# Fitting a nanobody to an anti-sigma factor antagonist

The surface this nanobody covers on its target, an anti-sigma factor antagonist from Nocardioides, consists of an exposed strand, the loop that follows it and a neighbouring helix. The binder's CDR3 runs along the strand and leans on the helix, while CDR2 reaches an acidic spot to one side.

The target sequence, which may be one domain of the protein: MQTTRTFTMAVSGDLDLEGALRLREAVCRQLAPDVAADVTMDLTDVRFIDCSGVGALLWTRRRVRDSGGTLVLSGGNRSVTRLLHPLGLSAVLSETRRLA

The starting nanobody: QVQLVESGGGSVQAGGSLRLSCAASGSISSFKAMGWFRQAPGKEREGVAALNTRTGRTYYANSVKGRFTVSLDNAKNTVYLQMNSLKPEDTALYYCAAPKDGFVITTGVWDGIYWGQGTQVTVSA

Structure prediction before any mutation:
């Protein structure tokens, strides 16, 4: 019945082994059968990410795509965005903050 | 245990404003996040706004961006939701909540450990 749900997920810690598991659990909480999810994942407060964290982000993209939605990443420090860029997980600046 | 009590709900015509308050009996600063959620009749509870209590960073559902503002007053131990340019679609029971785990702050579904009773907001056309 409901076709698309749109929301933000902001990660407020490191995406290491434990963080990756917690992210996967949080993503599972958002996804429901027959509901497309358009997710913005905000990485502004992520200071460190390793292979486990990258794996969790790739897994999330697949789950969101399988639901019929899209995953957009935003924020992230330079080292995080440089790691994610070659994997097609580029950060996108928010439009809501261009007012000055 | 922390108790959360919402207030400030009511009836208003479209285009009007309301300010919701969420008072806590315990220290709000002990939570890493606070959020506002709403549930309209026959719909799932949805996230409206969330705040990172450590950084002050705020997050909003797309349907309320630019119209709603969440804020925290640590001295008064109170979280506010300023709602402007209200629409009939905003009619719902509004809840204040603190999450079980603040690692992911979301405007989606929370696994909240504390919830208030809710305050009704009704927006007439």
């Amino acid at each position: 019945m409901q076709t698309t749900r749109t929301f933000t997920m902001a990660v407020s810690g490191d995406l290491d082994l434990e963080g990756a598991l917690r992210l996967r659990e949080a993503v599972c909480r958002q996804l429901a059968p027959d509901v497309a999810a358009d997710v913005t994942m905000d990485l502004t407060d992520v200071r460190f990410i390793d292979c486990s964290g990258v794996g969790a982000l790739l897994w999330t993209r697949r789950r969101v795509r399988d639901s019929g939605g899209t995953l957009v990443l935003s924020g992230g420090n330079r080292s995080v965005t440089r790691l994610l860029h070659p994997l097609g997980l580029s950060a996108v600046l928010s439009e809501t903050r261009r007012l000055a | 245990q922390v108790q959360l009590v919402e207030s400030g709900g009511g009836s208003v015509q479209a285009g009007g404003s309301l300010r919701l308050s969420c008072a806590a009996s315990g220290s709000i600063s002990s939570f890493k996040a606070m959020g506002w959620f709403r549930q309209a009749p026959g719909k799932e509870r949805e996230g409206v706004a969330a705040l990172n209590t450590r950084t002050g960073r705020t997050y909003y559902a797309n349907s309320v961006k630019g119209r709603f503002t969440v804020s925290l007053d640590n001295a008064k131990n109170t979280v506010y939701l300023q709602m402007n340019s209200l629409k009939p679609e905003d009619t719902a029971l509004y809840y204040c909540a603190a999450p079980k785990d603040g690692f992911v702050i979301t405007t989606g579904v929370w696994d909240g450990i504390y919830w208030g009773q809710g305050t009704q907001v009704t927006v007439s056309a």

Every structure here, and every gain, loss or tie, is a computational estimate rather than a measurement. Residues are numbered sequentially along each chain, without an antibody numbering scheme. In each round a script mutates the best design so far, which we call the parent.

## Round 1: G102->A, I105->V and V109->T

Relative to the parent, would these CDR3 mutations be expected to raise or lower binding? Lower it, most likely.

V105 keeps isoleucine's backbone pairing with the target's A10, and T109 adds a hydrogen bond to the target's R5. But A102 loses glycine's backbone hydrogen bond to the target's S12, and the binder's F103 gives up one to the same residue. A looser hold on that loop may be the cost. The starting design stays.

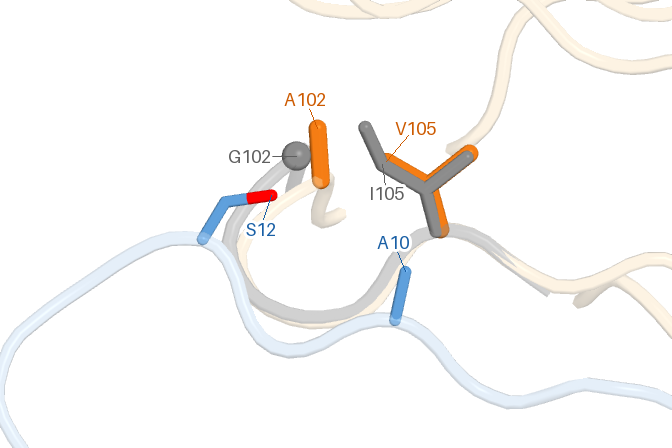
I105->V and G102->A beside the target's A10 and S12, with old side chains gray, new ones orange and target residues blue. Throughout, dashed lines are the polar contacts of just the one model drawn; some don't hold up in repeat predictions, and the text doesn't count them.

## Round 2: I28->T and W110->R

Is this pair deleterious to binding? Yes, severely so in the prediction, and it is dropped.

Neither I28 in CDR1 nor W110 in CDR3 touches the target consistently in the parent, and the variant cannot be placed reliably. The contacts offer no explanation.

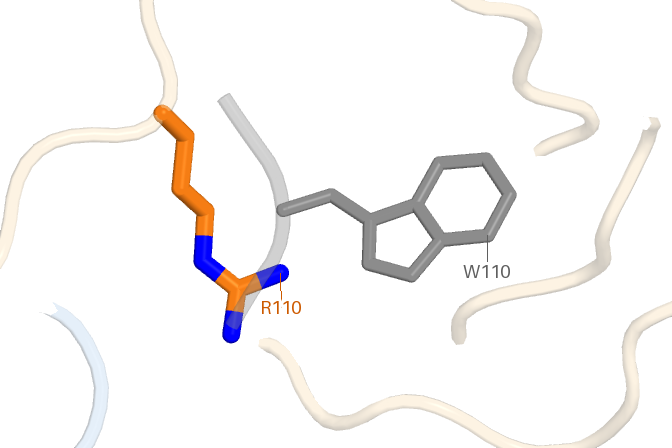
W110->R laid onto the parent's pose, with no target residue near enough to draw.

## Round 3: Y59->H and V104->F

Good idea or bad idea for binding? Bad idea: predicted affinity drops sharply.

In the parent, CDR2's Y59 rests on the target's A10, and CDR3's V104 sits between the target's M9 and A26. The variant finds no convincing fit and is discarded. Phenylalanine may crowd that space, or histidine may replace tyrosine poorly.

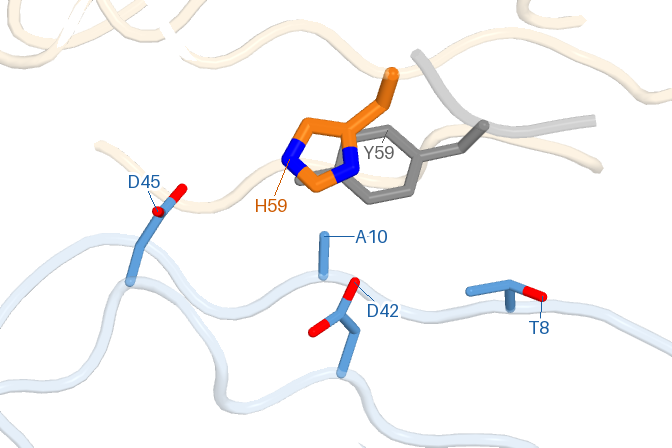
Y59->H near the target's T8, A10, D42 and D45.

## Round 4: G56->R and G112->Y

Do these mutations improve binding, or are they a liability? They improve modelled binding, and both carry forward.

Neither position, 56 in CDR2 or 112 in CDR3, makes a lasting contact before or after, but the pose shifts. The binder's N52 and T55 meet the target's D45, and its R57 moves a salt bridge from D45 to the target's D42. CDR3 loses D101's bridge to the target's R22 and G102's bond to S12. Replacing flexible glycines may reshape the loops, so the benefit could be indirect.

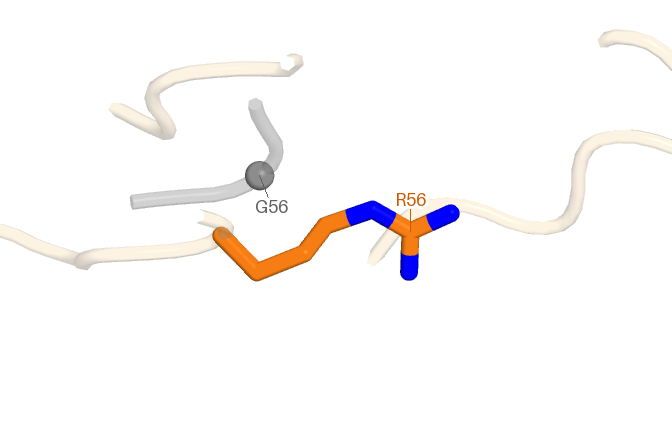
G56->R, with no target residue within drawing range.

## Round 5: G102->A and D111->L

Would these CDR3 changes be expected to raise or lower binding? Raise it, most likely, making this the new parent.

D111, once salt-bridged to the target's R29, has no stable partner since the shift. Leucine packs against A26, R29 and Q30 on the target's helix, whose methyl and methylene groups plausibly suit a hydrophobic neighbour. A102 restores the backbone bond to the target's S12.

The pose moves again. The CDR2 contacts gained in round 4 give way to salt bridges from the binder's R57, D101 and framework E44 to the target's D45, R22 and R5, respectively. G102->A also appeared in round 1's decline, so context seems to matter.

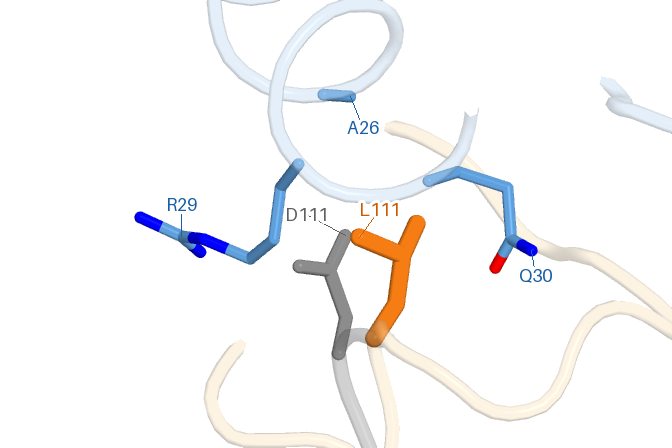
D111->L against the target's A26, R29 and Q30, with the old binder laid onto the new pose.

## Round 6: I105->V and I113->V

Is trimming these CDR3 isoleucines deleterious? No, it is predicted to be about neutral, so the parent stays.

Position 105 holds the target's A10 through its backbone, which valine does equally well. V113 only grazes the target's R29, where isoleucine had no regular contact. The target's S12 trades a hydrogen bond with the binder's A102 for one with N52.

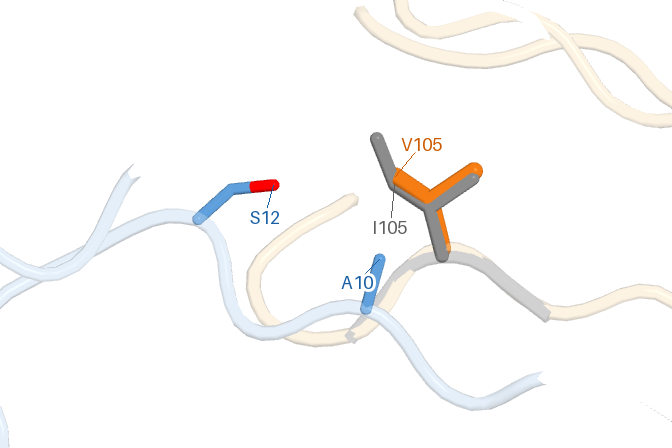
I105->V beside the target's A10 and S12.

## Round 7: Y59->R and T106->V

Good idea or bad idea? Bad idea, with a steep fall in computed binding and nothing kept.

The parent's Y59 now covers the target's T8, A10 and D42, while CDR3's T106 packs on the target's M9 and hydrogen-bonds to the backbone of T8. Valine has threonine's shape without its hydroxyl, and arginine lacks tyrosine's ring. Either loss could be why no dependable pose emerges.

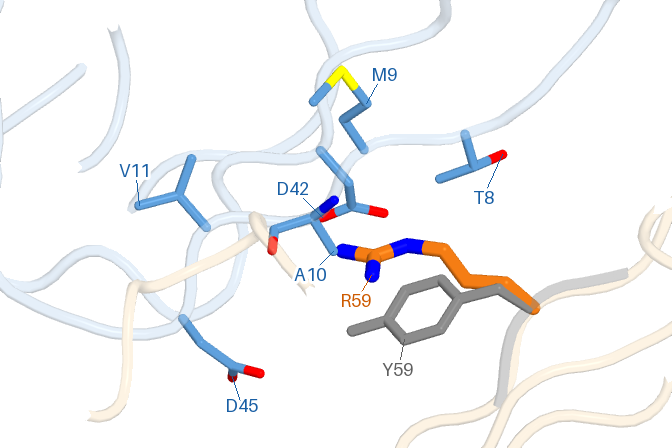
Y59->R laid onto the parent's pose, near the target's T8 to V11, D42 and D45.

## Round 8: A102->S and L111->R

An improvement or a liability? A large predicted liability, so the parent stands.

S102 keeps the backbone bond to the target's S12, but R111 abandons leucine's seat on the target's A26, R29 and Q30, perhaps repelled by R29. The binder's W110 moves onto that patch. Meanwhile its T107 loses backbone pairing with the target's T8, F103 leaves the target's L15, and E44's salt bridge breaks.

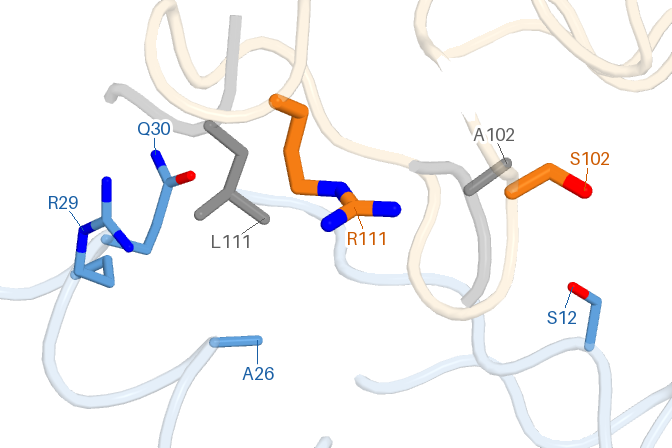
L111->R and A102->S with the target's S12, A26, R29 and Q30.

## Round 9: R57->L, Y59->K and I105->W

Should this trio raise or lower binding relative to the parent? Lower it considerably, by the prediction, and it is set aside.

L57 loses arginine's salt bridge to the target's D45 and only brushes T44. K59 bridges to the target's D42 but no longer covers A10. W105 keeps its backbone pairing, packs on A10 and bonds to the target's S12, and the binder's R54 picks up D45. These gains apparently cannot repay the losses, which include a bond from the binder's T107 to the target's T8.

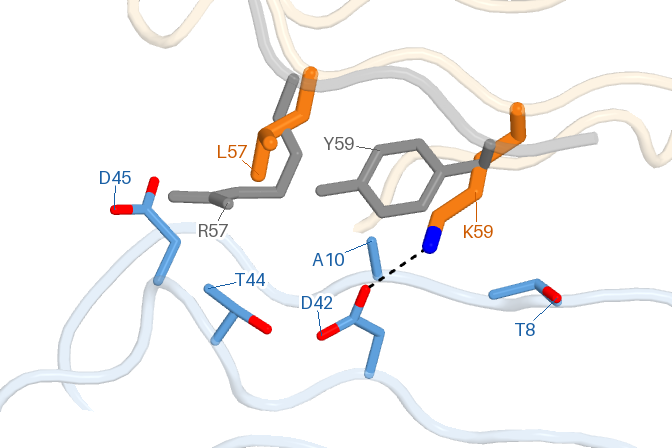
Y59->K and R57->L facing the target's T8, A10, D42, T44 and D45.

## Round 10: Y59->L and T106->N

Are these mutations deleterious? Yes, strongly, in the model. Neither is retained.

L59 still touches the target's T8 and A10 but misses D42. N106 leaves the target's T8 and M9 to hydrogen-bond with Q30, and the binder's T107 loses its bonds to T8 too. This end of the strand pairing comes undone, possibly because threonine favors an extended backbone more than asparagine does.

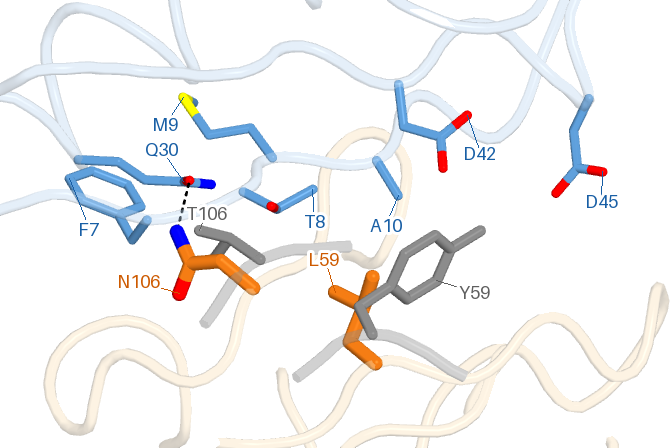
T106->N and Y59->L among the target's F7 to A10, Q30, D42 and D45.

## Round 11: Y59->S, T106->Q and L111->G

Good or bad for binding? Bad: expected affinity falls a long way, and the parent remains.

Serine and glycine strip away side chains that pack on the target's strand and helix, while glutamine replaces the threonine bonded to the target's T8. The complex cannot be modelled with confidence, and the blame cannot be divided.

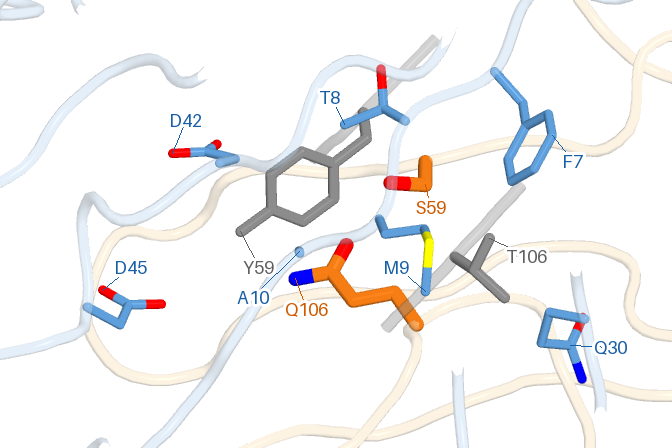
T106->Q and Y59->S near the target's F7 to A10, Q30, D42 and D45.

## Round 12: I105->V, V109->T and W110->R

Do these CDR3 mutations help, or are they a liability? They improve predicted binding, and all three join the parent.

R110 keeps tryptophan's packing and backbone bond at the target's Q30 and adds packing on R29, despite a like charge nearby at the target's R5. T109 gives up valine's backbone bond to Q30, and V105 pairs as before. In CDR2, Y59 leaves the target's T8, while L51, N52 and T55 gain the target's L99, S12 and D45, respectively.

Each mutation has already appeared in a losing combination. The gain may come from how the whole binder settles, now leaning on the target's C-terminal tail.

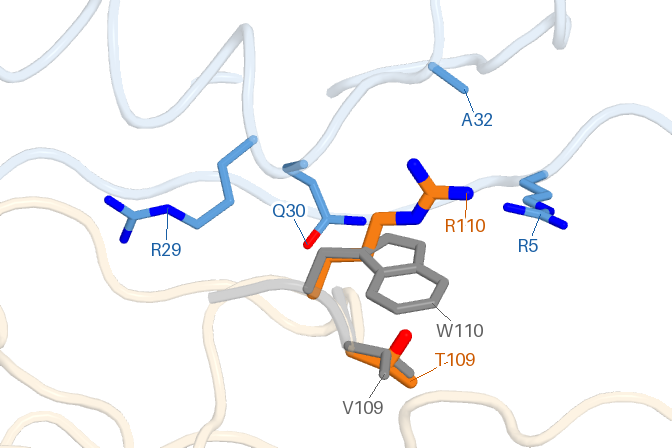
W110->R and V109->T near the target's R5, R29, Q30 and A32.

## Round 13: L51->I, R54->K and Y59->M

Would these CDR2 substitutions be expected to raise or lower binding? Lower it, and by a lot, so they are dropped.

I51 loses leucine's contact with the target's L99, and K54 loses a faint touch on S12. M59 reaches the target's T8 in place of A10, D42 and T96. The binder's R56 and R57 also let go of the target's L99 and T96, suggesting that the tail needs a precise CDR2 shape.

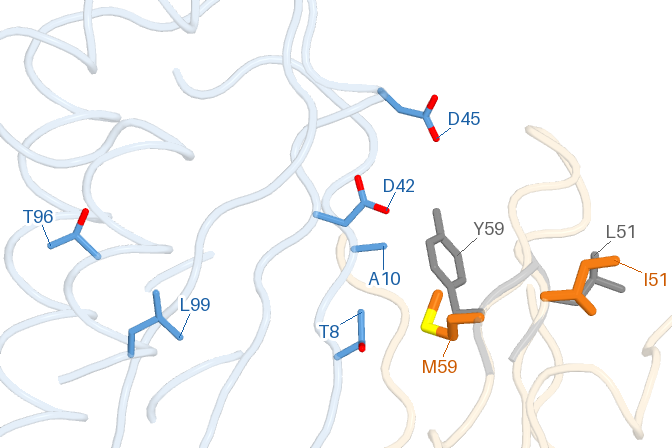
Y59->M and L51->I with the target's T8, A10, D42, D45, T96 and L99.

## Round 14: F103->L and L111->F

Is this CDR3 exchange deleterious? Yes, the computed penalty is heavy, and the parent is unchanged.

F103 nestles among the target's V11, S12, G13, G19 and R22, while L111 lies on the helix. The variant has no trustworthy pose. Leucine may underfill the first site, or phenylalanine may overcrowd the second.

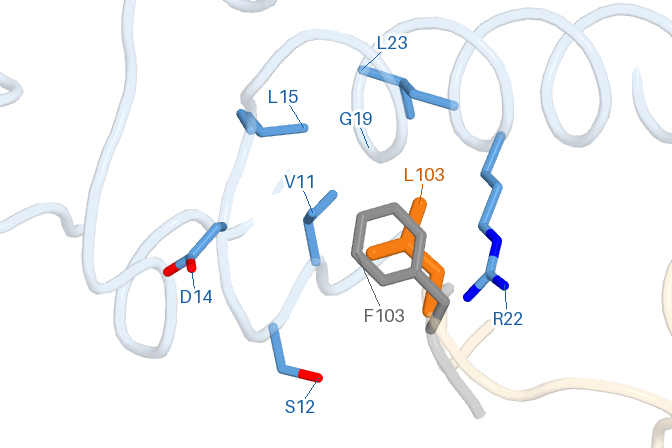
F103->L amid the target's V11, S12, D14, L15, G19, R22 and L23.

## Round 15: V105->F, T109->N and R110->N

Good idea or bad idea? Bad idea; modelled binding drops far below the parent's, and the variant goes no further.

Locally little looks amiss. F105 keeps its backbone pairing and adds packing on the target's S12, N109 skims the target's Q30 as threonine did, and N110 holds Q30 while swapping packing on R29 for a bond to its backbone. However, the CDR2 contacts that L51, N52 and T55 gained in round 12 vanish, which may matter more.

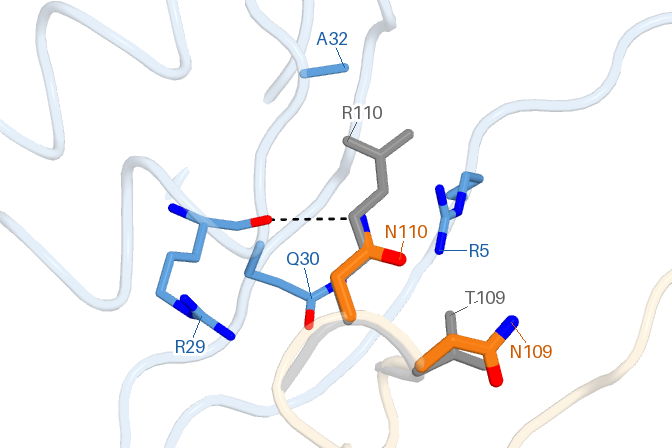
R110->N and T109->N beside the target's R5, R29, Q30 and A32.

## Round 16: Y59->R and R110->Q

Does this pair improve binding, or is it a liability? It is a major liability in the prediction, and is rejected.

R59 forms salt bridges with the target's D42 and D45 but leaves T96. Q110 preserves arginine's helix contacts without the charge near the target's R5. Attractive as that sounds, the binder's L51 and R56 lose contacts with the target's L99, and its T55 leaves D45. Better charge matching seems not to compensate for a weaker hold on the tail.

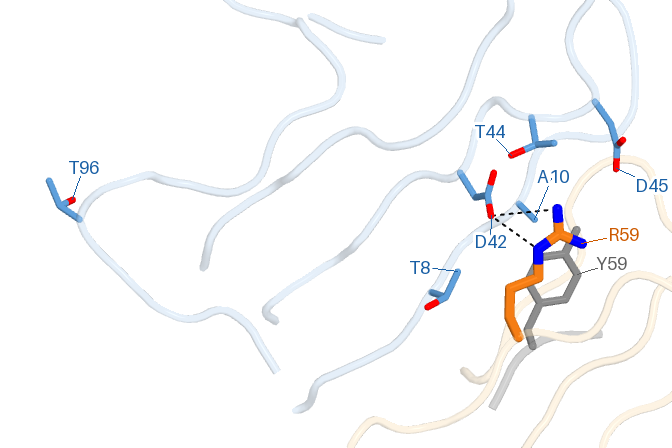
Y59->R near the target's T8, A10, D42, T44, D45 and T96.

## Round 17: L51->V, R57->K and V105->R

Compared with the parent, should binding rise or fall? It is expected to fall steeply, so the parent holds.

In the parent, L51 touches the target's L99, R57 spans the target's T44, D45, T96 and R98, and V105 pairs with the strand. No credible pose emerges for the variant. Shorter CDR2 side chains may fall out of reach, or arginine may disturb the pairing.

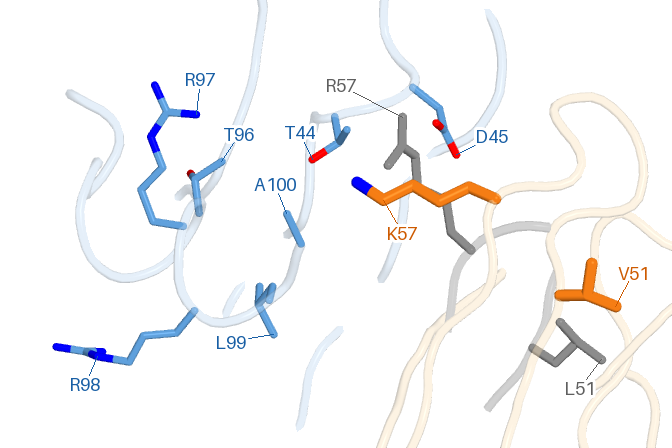
R57->K and L51->V near the target's T44, D45 and T96 to A100.

## The resulting design

The best design comes from round 12. It carries G56->R, G102->A, I105->V, V109->T, W110->R, D111->L and G112->Y, and is predicted to bind far better than the start, with a confidently modelled interface.

Its sequence: QVQLVESGGGSVQAGGSLRLSCAASGSISSFKAMGWFRQAPGKEREGVAALNTRTRRTYYANSVKGRFTVSLDNAKNTVYLQMNSLKPEDTALYYCAAPKDAFVVTTGTRLYIYWGQGTQVTVSA

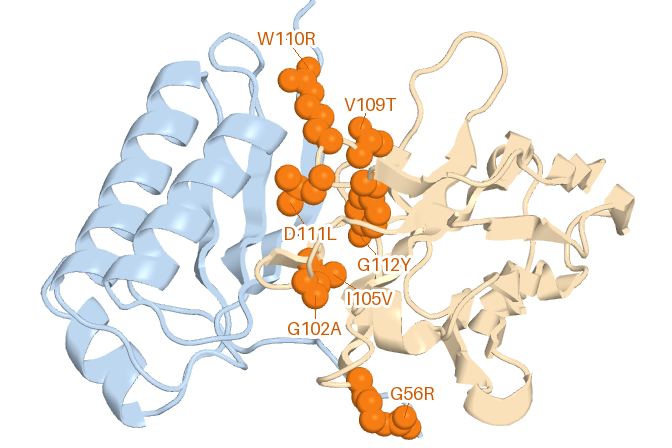
The whole final complex, target pale blue and binder pale orange, with side chains that differ from the start as orange spheres.

## What this target wants

The predictions favor a CDR3 that pairs backbone to backbone with the target's S12, A10 and T8, through binder positions 103, 105 and 107. Along that stretch they favor phenylalanine at 103, a compact hydrophobic residue at 104, valine or isoleucine at 105, and threonine with its hydroxyl at 106. On the target's helix, the favored arrangement puts binder L111 over A26, R29 and Q30, with R110 beside it and D101 bridging to the target's R22.

In CDR2, the models prefer R57 against the target's D45 and Y59 over its A10 and D42. Binder L51, R56 and T58 hold the target's tail around L99, helped by a salt bridge from framework K65 to the target's E95.

The changes to avoid are replacing binder Y59 or T106, putting bulky residues at 104 or 105, and exchanging L111 for arginine, glycine or phenylalanine. Every such variant has much weaker predicted binding, though each carries other mutations too, so these preferences remain inferences. New salt bridges appear to be a poor trade when they come at the expense of strand pairing or the hold on the tail.